Substitutions in an antibody Fv against phosphoribosyl-ATP pyrophosphatase

The site on this alphaproteobacterial phosphoribosyl-ATP pyrophosphatase posed a problem of mixed chemistry. Its largely helical surface placed isoleucines and a methionine among many glutamates and aspartates. Covering nonpolar side chains is generally favorable, but burying a carboxylate without a partner is costly, and here the two lay side by side.

Target sequence: MVDSLDRLYAAVLAAKRADPHTSRTARLLHSGRAKMAKKLAEEAIEVIIDAMHGGREAVIRESADLLYHLVVLWGAAGVNPKDVWKEMDRRERLLGIAEKLPKAAPEPEPRRQIVALESRRLHKRR

Starting Fv: VH: QVQLKESGPGLVAPSQSLSITCTVSGLSIDFYLFNWVRQPPGKGLEWLGMITPSGKTSYNSTLKSRLSISKDNSKSQIFLKMNSLQTIDDARYYCVRLDVLFFFNLYWGQGTLVTVSA VL: QAVVTQESALTTSPGETVTLTCRSSTGAVTTNHLANWVQEKPDHLFTGLIGATNNLNPGVPARFSGSLIGDKAALTITGAQTEDEAIYFCALFYNKVWVFGGGTKLTVL

Modelled complex:
């Protein structure tokens, strides 16, 4: 899983120099950060909808779309995925004792703050 | 003040097509889902379909061969097209906004009456 | 193909507490069904009351609340008012499809 996202990132960096007329990723990169962020937000909403009584397969497909757009945004923002993995590893080390609670099968983070309620609207880039 | 306003033909001849436009004022439609719902005279509510922010659609399975939902973000408009109307399609048609990030609340337009008659 | 079932009619009196229910043919109603409650008043006026099981829509009186009770979604009106006489629909979400119940006519005498 991590390897596939690192490979995607490498492809995104290569796409920065590709012809936007022949590459979807190059076109998205040339469209600007606001449009890339808008696409990411759209895919996040798709994942949420599919997770609400949706099929497992739909969540998998939309999650892949979400990850694609996140990696594109990282490429545009100069964020290397390896630094993101490093931060995740740091958080895992710091939370090791906090994992004493029994693992429920489907609910890894239900007791964390979900910031969806803080976002009253998504901004339109126009 | 956010408003949803449906605009349609009122009267449609049998076997013809229906086109209804929902015009949204007071917010951008880019990140909301929109539903079409109808209420036949003296009956309950029937969900017709919806369109997602990315433009994906989902339809009532019994009606989907006759339905098309689209939108134009730049005009803040959502469109319903229904083909091959019959008298059973008499109803008030509603545009309904779904706010995923605000408790999945449904916000209703005032509806537009469509009558199918010769 | 899911069927959503509501009481056809209920009668209450001003000041009383009344609960309307919403049942799914597919099994227990869960939070993932995103139960919504909608009020229909004369001249075909529809107002959303509750979103995602228990979230009160802005501007809706605090006497309205939503919950899950047993296997059903529920709308409770605590201290019913004469203006609450209306038809109430629930809607449940199934994999990108909304299904409405038949509606409950609430009479407040």

All structures and effects on binding here came from a prediction model, so they are presumably sensible estimates, but none was measured. Residues were numbered sequentially along each chain, without an antibody numbering scheme. Each candidate was compared with the parent sequence, the best design up to that point. The starting Fv could not be placed on the target with confidence.

The first candidate, heavy T52→E in CDR-H2, decreased predicted affinity. Neither it nor the parent sequence had a reliable binding mode, so no contact could explain the result. An added carboxylate was plausibly a poor match for so acidic a site.

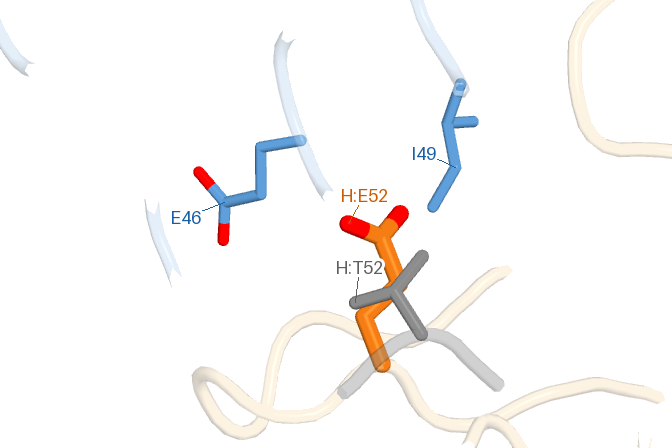
Heavy T52→E is shown with target E46 and I49, with the old side chain in gray, the new one in orange and target residues in blue. These views use one predicted model apiece and draw its polar contacts as dashes; a bond that most other predictions lack is treated as absent in the text.

With heavy S54→Y, also in CDR-H2, predicted affinity decreased. The substitution replaced a small hydroxyl side chain with a bulky phenol. Placement on the target remained uncertain, and the cause could not be traced.

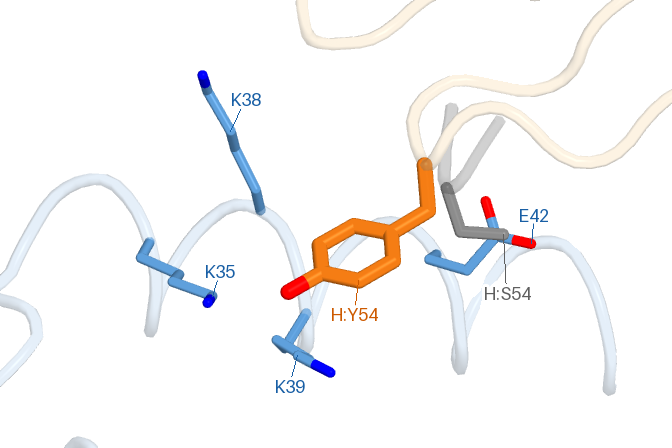
Heavy S54→Y is shown with target K35, K38, K39 and E42, with the old binder laid onto the new pose.

Heavy P53→I, heavy L101→Y and light N32→W together lowered predicted affinity. They removed a rigid proline from CDR-H2 and added aromatic bulk to CDR-H3 and CDR-L1. No dependable interface emerged, and their effects could not be separated.

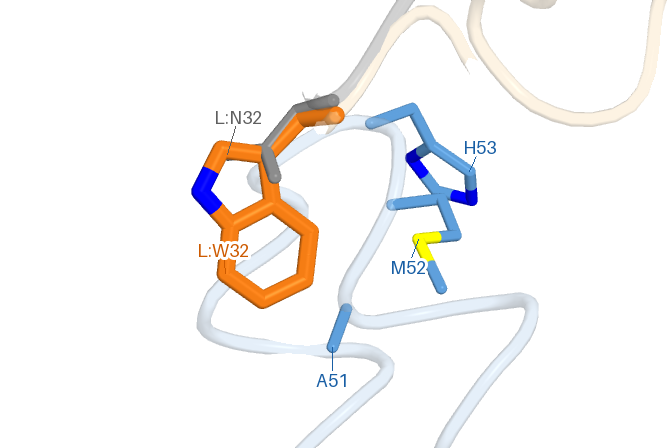
Light N32→W is shown with target A51, M52 and H53.

Predicted affinity also decreased for heavy P53→E alone, again without a settled binding mode. Added negative charge or a looser loop backbone might have been responsible, but there were no trustworthy contacts to decide between them.

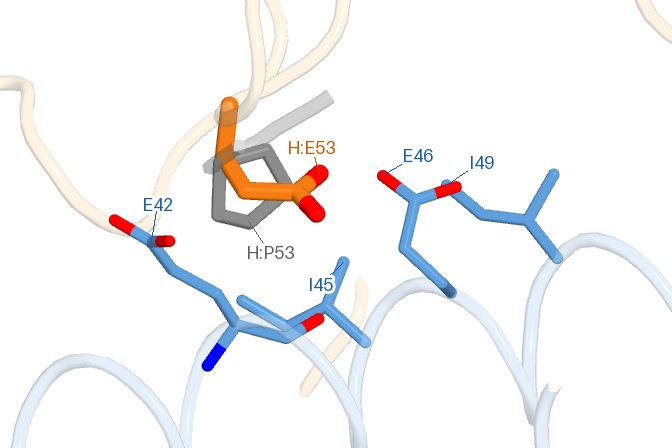
Heavy P53→E is shown with target E42, I45, E46 and I49.

A candidate combining heavy L33→Y, heavy L98→F and light Y94→S showed a decrease in predicted affinity. It put aromatic rings into CDR-H1 and CDR-H3 and took one out of CDR-L3. Its position on the target was as uncertain as before, and the starting Fv remained the parent sequence.

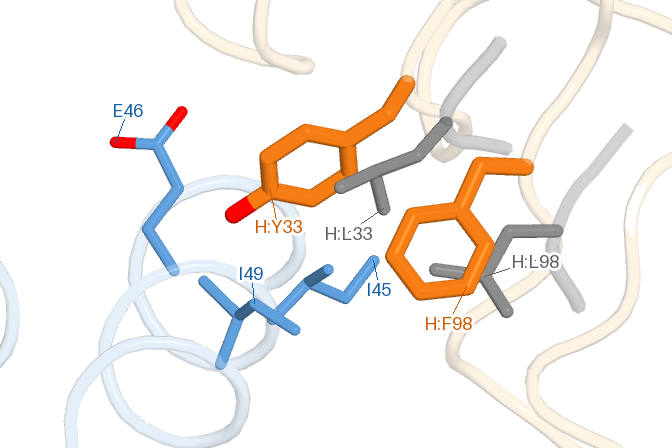
Heavy L33→Y and L98→F are shown with target I45, E46 and I49.

Light K96→R, in CDR-L3, greatly increased predicted affinity. The lysine version had no reliable placement, whereas the arginine formed salt bridges with target E46 and D50 and lay against target I49. Both side chains are positive, so net charge could not account for the difference. The broad, flat guanidinium group probably spanned the carboxylates better than a lysine amine could. This substitution was carried forward.

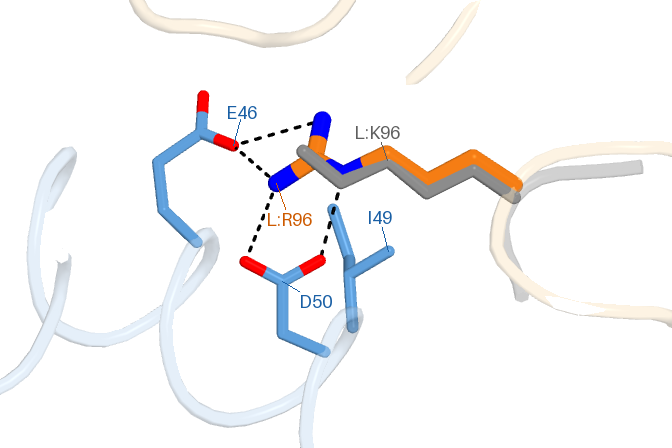
Light K96→R is shown with target E46, I49 and D50.

Heavy L33→Q, P53→H and V100→Y caused a large decrease in predicted affinity. In the parent sequence, heavy L33 had rested on target I49, heavy P53 on target I45 and heavy V100 on target I48. After the substitutions, the Fv could no longer be placed confidently. Larger or more polar side chains probably fitted this ridge of isoleucines poorly, though no one substitution could be blamed.

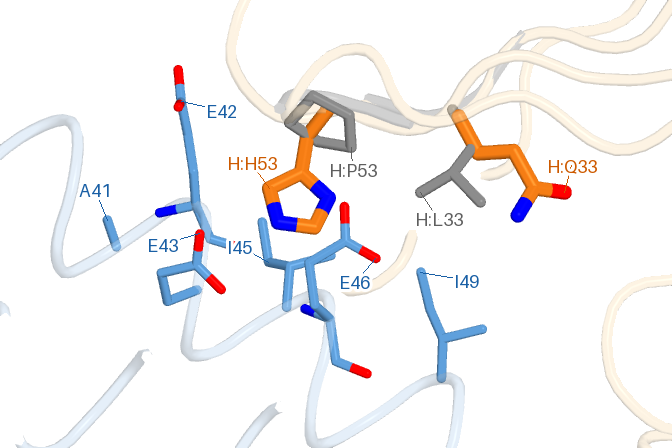
Heavy P53→H and L33→Q are shown with target A41, E42, E43, I45, E46 and I49, with the variant laid onto the earlier design's pose.

For heavy D30→W, heavy P53→N and light H33→L, predicted affinity fell sharply. Heavy D30 had lain against target K38, heavy P53 against target I45 and light H33 against target H53. The candidate had no well-defined binding mode. Every replacement of heavy P53 so far had accompanied a decrease, which suggested that its compact ring was useful, although only the glutamate had been tried alone.

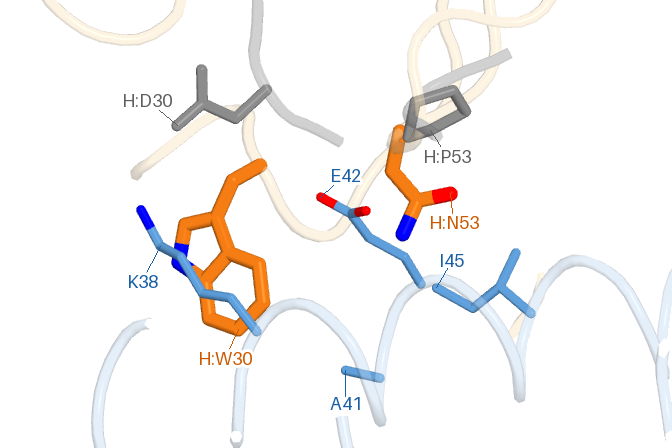
Heavy P53→N and D30→W are shown with target K38, A41, E42 and I45.

Heavy V100→A, in CDR-H3, left predicted affinity essentially unchanged. Valine had been seated on target I48, while alanine only grazed target I45 and I48. Elsewhere, heavy L101 met target I45, heavy F104 met target I48, and light N95 gained a backbone-to-backbone hydrogen bond with target H53. These gains may have offset the smaller side chain. The parent sequence kept its valine.

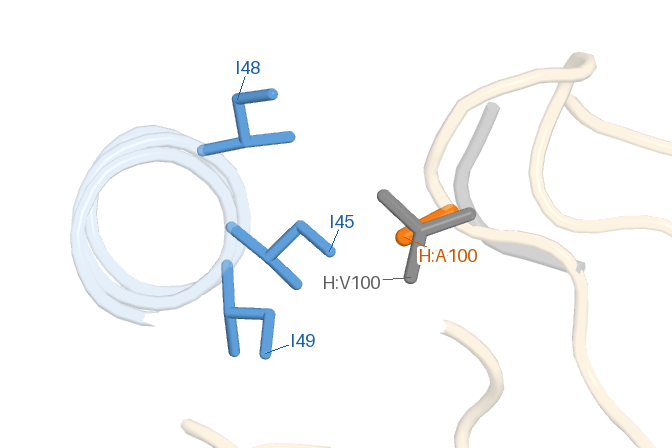
Heavy V100→A is shown with target I45, I48 and I49.

Predicted affinity increased with light N32→G in CDR-L1. Asparagine and glycine both made only glancing contact with target M52 and H53. The Fv settled differently, however, and light N95 gained the backbone hydrogen bond to target H53 along with contact with target G54. Glycine may have given the light chain room or flexibility to approach this target loop. The same hydrogen bond had appeared in the previous candidate without a net benefit, so it was at most a partial explanation. The glycine joined light R96 in the parent sequence.

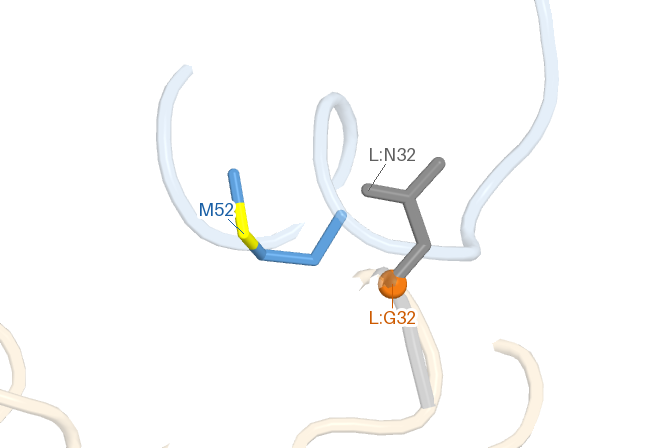
Light N32→G is shown with target M52, with the old binder laid onto the new pose.

Combining heavy T52→W, light N95→K and light R96→K decreased predicted affinity greatly. Heavy T52 had been hydrogen bonded to target E46, light N95 had engaged target H53 and G54, and light R96 had bridged target E46 and D50. No reliable interface remained. Returning to lysine undid a substitution already shown to matter and was a likely contributor, but the other two could also have done harm.

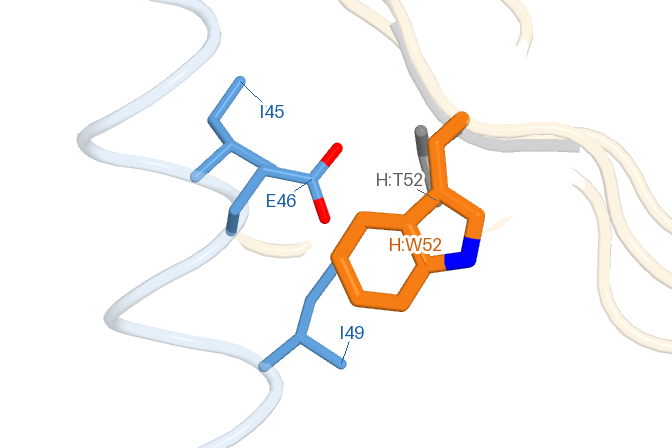
Heavy T52→W is shown with target I45, E46 and I49, with the variant laid onto the earlier design's pose.

Heavy V100→T brought a steep decrease in predicted affinity. Threonine contacted target I45 where valine had contacted target I48, and the Fv moved on the site. Heavy S54 lost contact with target E42, and heavy K56 with target E46. New interactions did not compensate: heavy F31 reached target E42, heavy S54 made a backbone hydrogen bond with target E46, and heavy K56 paired with target D65. Threonine is nearly the size of valine, and the smaller alanine had been tolerated in an earlier parent sequence. The likely problem was therefore a polar hydroxyl among the isoleucines.

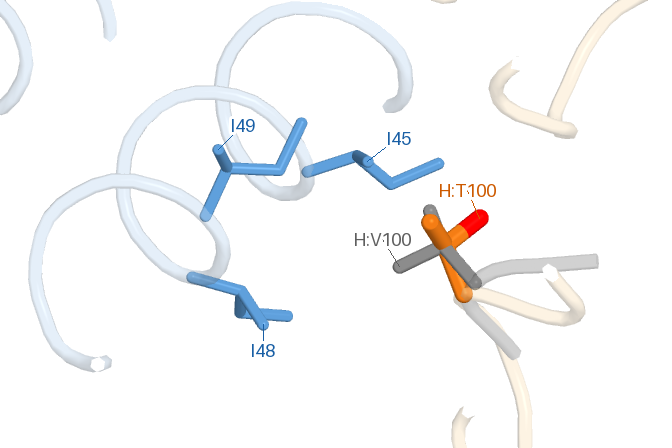
Heavy V100→T is shown with target I45, I48 and I49.

After heavy T52→H, predicted affinity was far lower. Like threonine, histidine touched target E46 and hydrogen bonded to it. But the binding mode changed, separating heavy K56 from target E46 and light R96 from target I49. The ring may have kept its own bond while displacing its neighbors. A need for a small side chain here would also fit the decreases seen with glutamate and in the tryptophan-containing candidate.

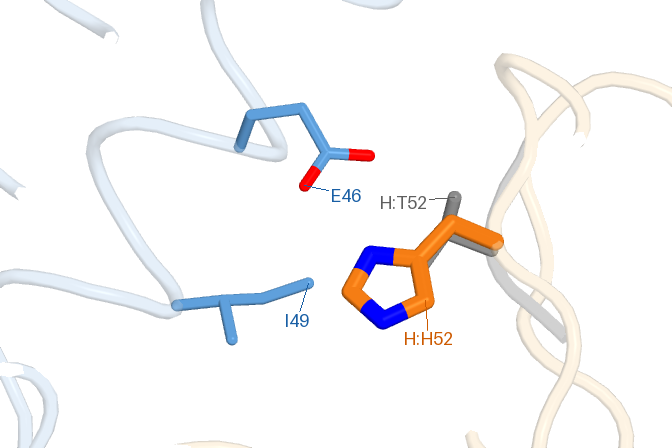
Heavy T52→H is shown with target E46 and I49.

Heavy S54→R, K56→S and F102→I together increased predicted affinity. Heavy S54 had touched target E42 and hydrogen bonded to target E46. The arginine instead lay along target E43 and E46 and formed salt bridges with target E43, E46, E62 and D65. Heavy K56→S gave up a salt bridge to target E62 and left only faint contact with target E46. Neither residue at heavy 102 held a steady target contact, but the Fv adjusted and heavy F104 gained contact with target I48.

Arginine plausibly suited this acidic cluster because it supplied a positive charge, which the earlier tyrosine had lacked. No candidate isolated it, so the increase belonged to all three substitutions, and all were kept.

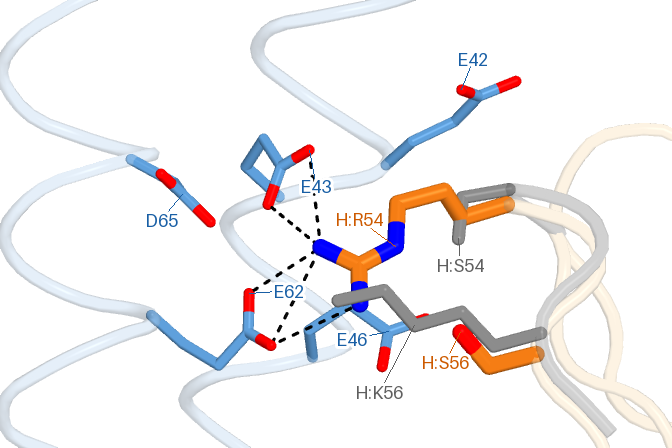
Heavy S54→R and K56→S are shown with target E42, E43, E46, E62 and D65.

This candidate was the best overall, carrying light N32→G and K96→R with heavy S54→R, K56→S and F102→I. Its predicted affinity was far above that of the starting Fv, although its modelled interface was only moderately confident.

Final Fv: VH: QVQLKESGPGLVAPSQSLSITCTVSGLSIDFYLFNWVRQPPGKGLEWLGMITPRGSTSYNSTLKSRLSISKDNSKSQIFLKMNSLQTIDDARYYCVRLDVLIFFNLYWGQGTLVTVSA VL: QAVVTQESALTTSPGETVTLTCRSSTGAVTTGHLANWVQEKPDHLFTGLIGATNNLNPGVPARFSGSLIGDKAALTITGAQTEDEAIYFCALFYNRVWVFGGGTKLTVL

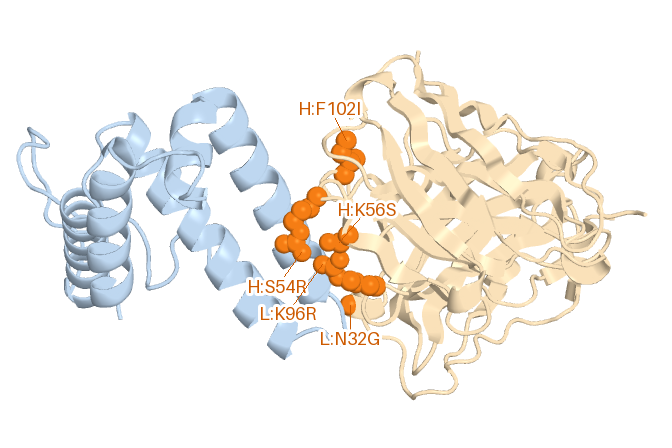
The final complex is shown with the target in pale blue, the binder in pale orange and side chains that differ from the start as orange spheres.

The predictions favored arginine facing the target's carboxylates. The evidence was clearest at light 96, opposite target E46 and D50, and less direct at heavy 54, opposite target E43, E46, E62 and D65. Beside these, the small hydroxyl side chain of heavy T52 suited target E46.

Nonpolar side chains covered the hydrophobic ridge: heavy F31 and P53 on target I45, heavy V100 and F104 on target I48, heavy L33 and light F93 on target I49, and heavy F104 with light L34 and F93 on target M52. At the edges, heavy D30 and F31 met target K38, while light H33, Y94 and the backbone of light N95 held target H53, with glycine favored at light 32. Many of these contacts were never tested individually.

The predictions argued against lysine at light 96, added acids at heavy 52 or 53, bulk at heavy 52, a polar side chain at heavy 100 and, more tentatively, any loss of the proline at heavy 53.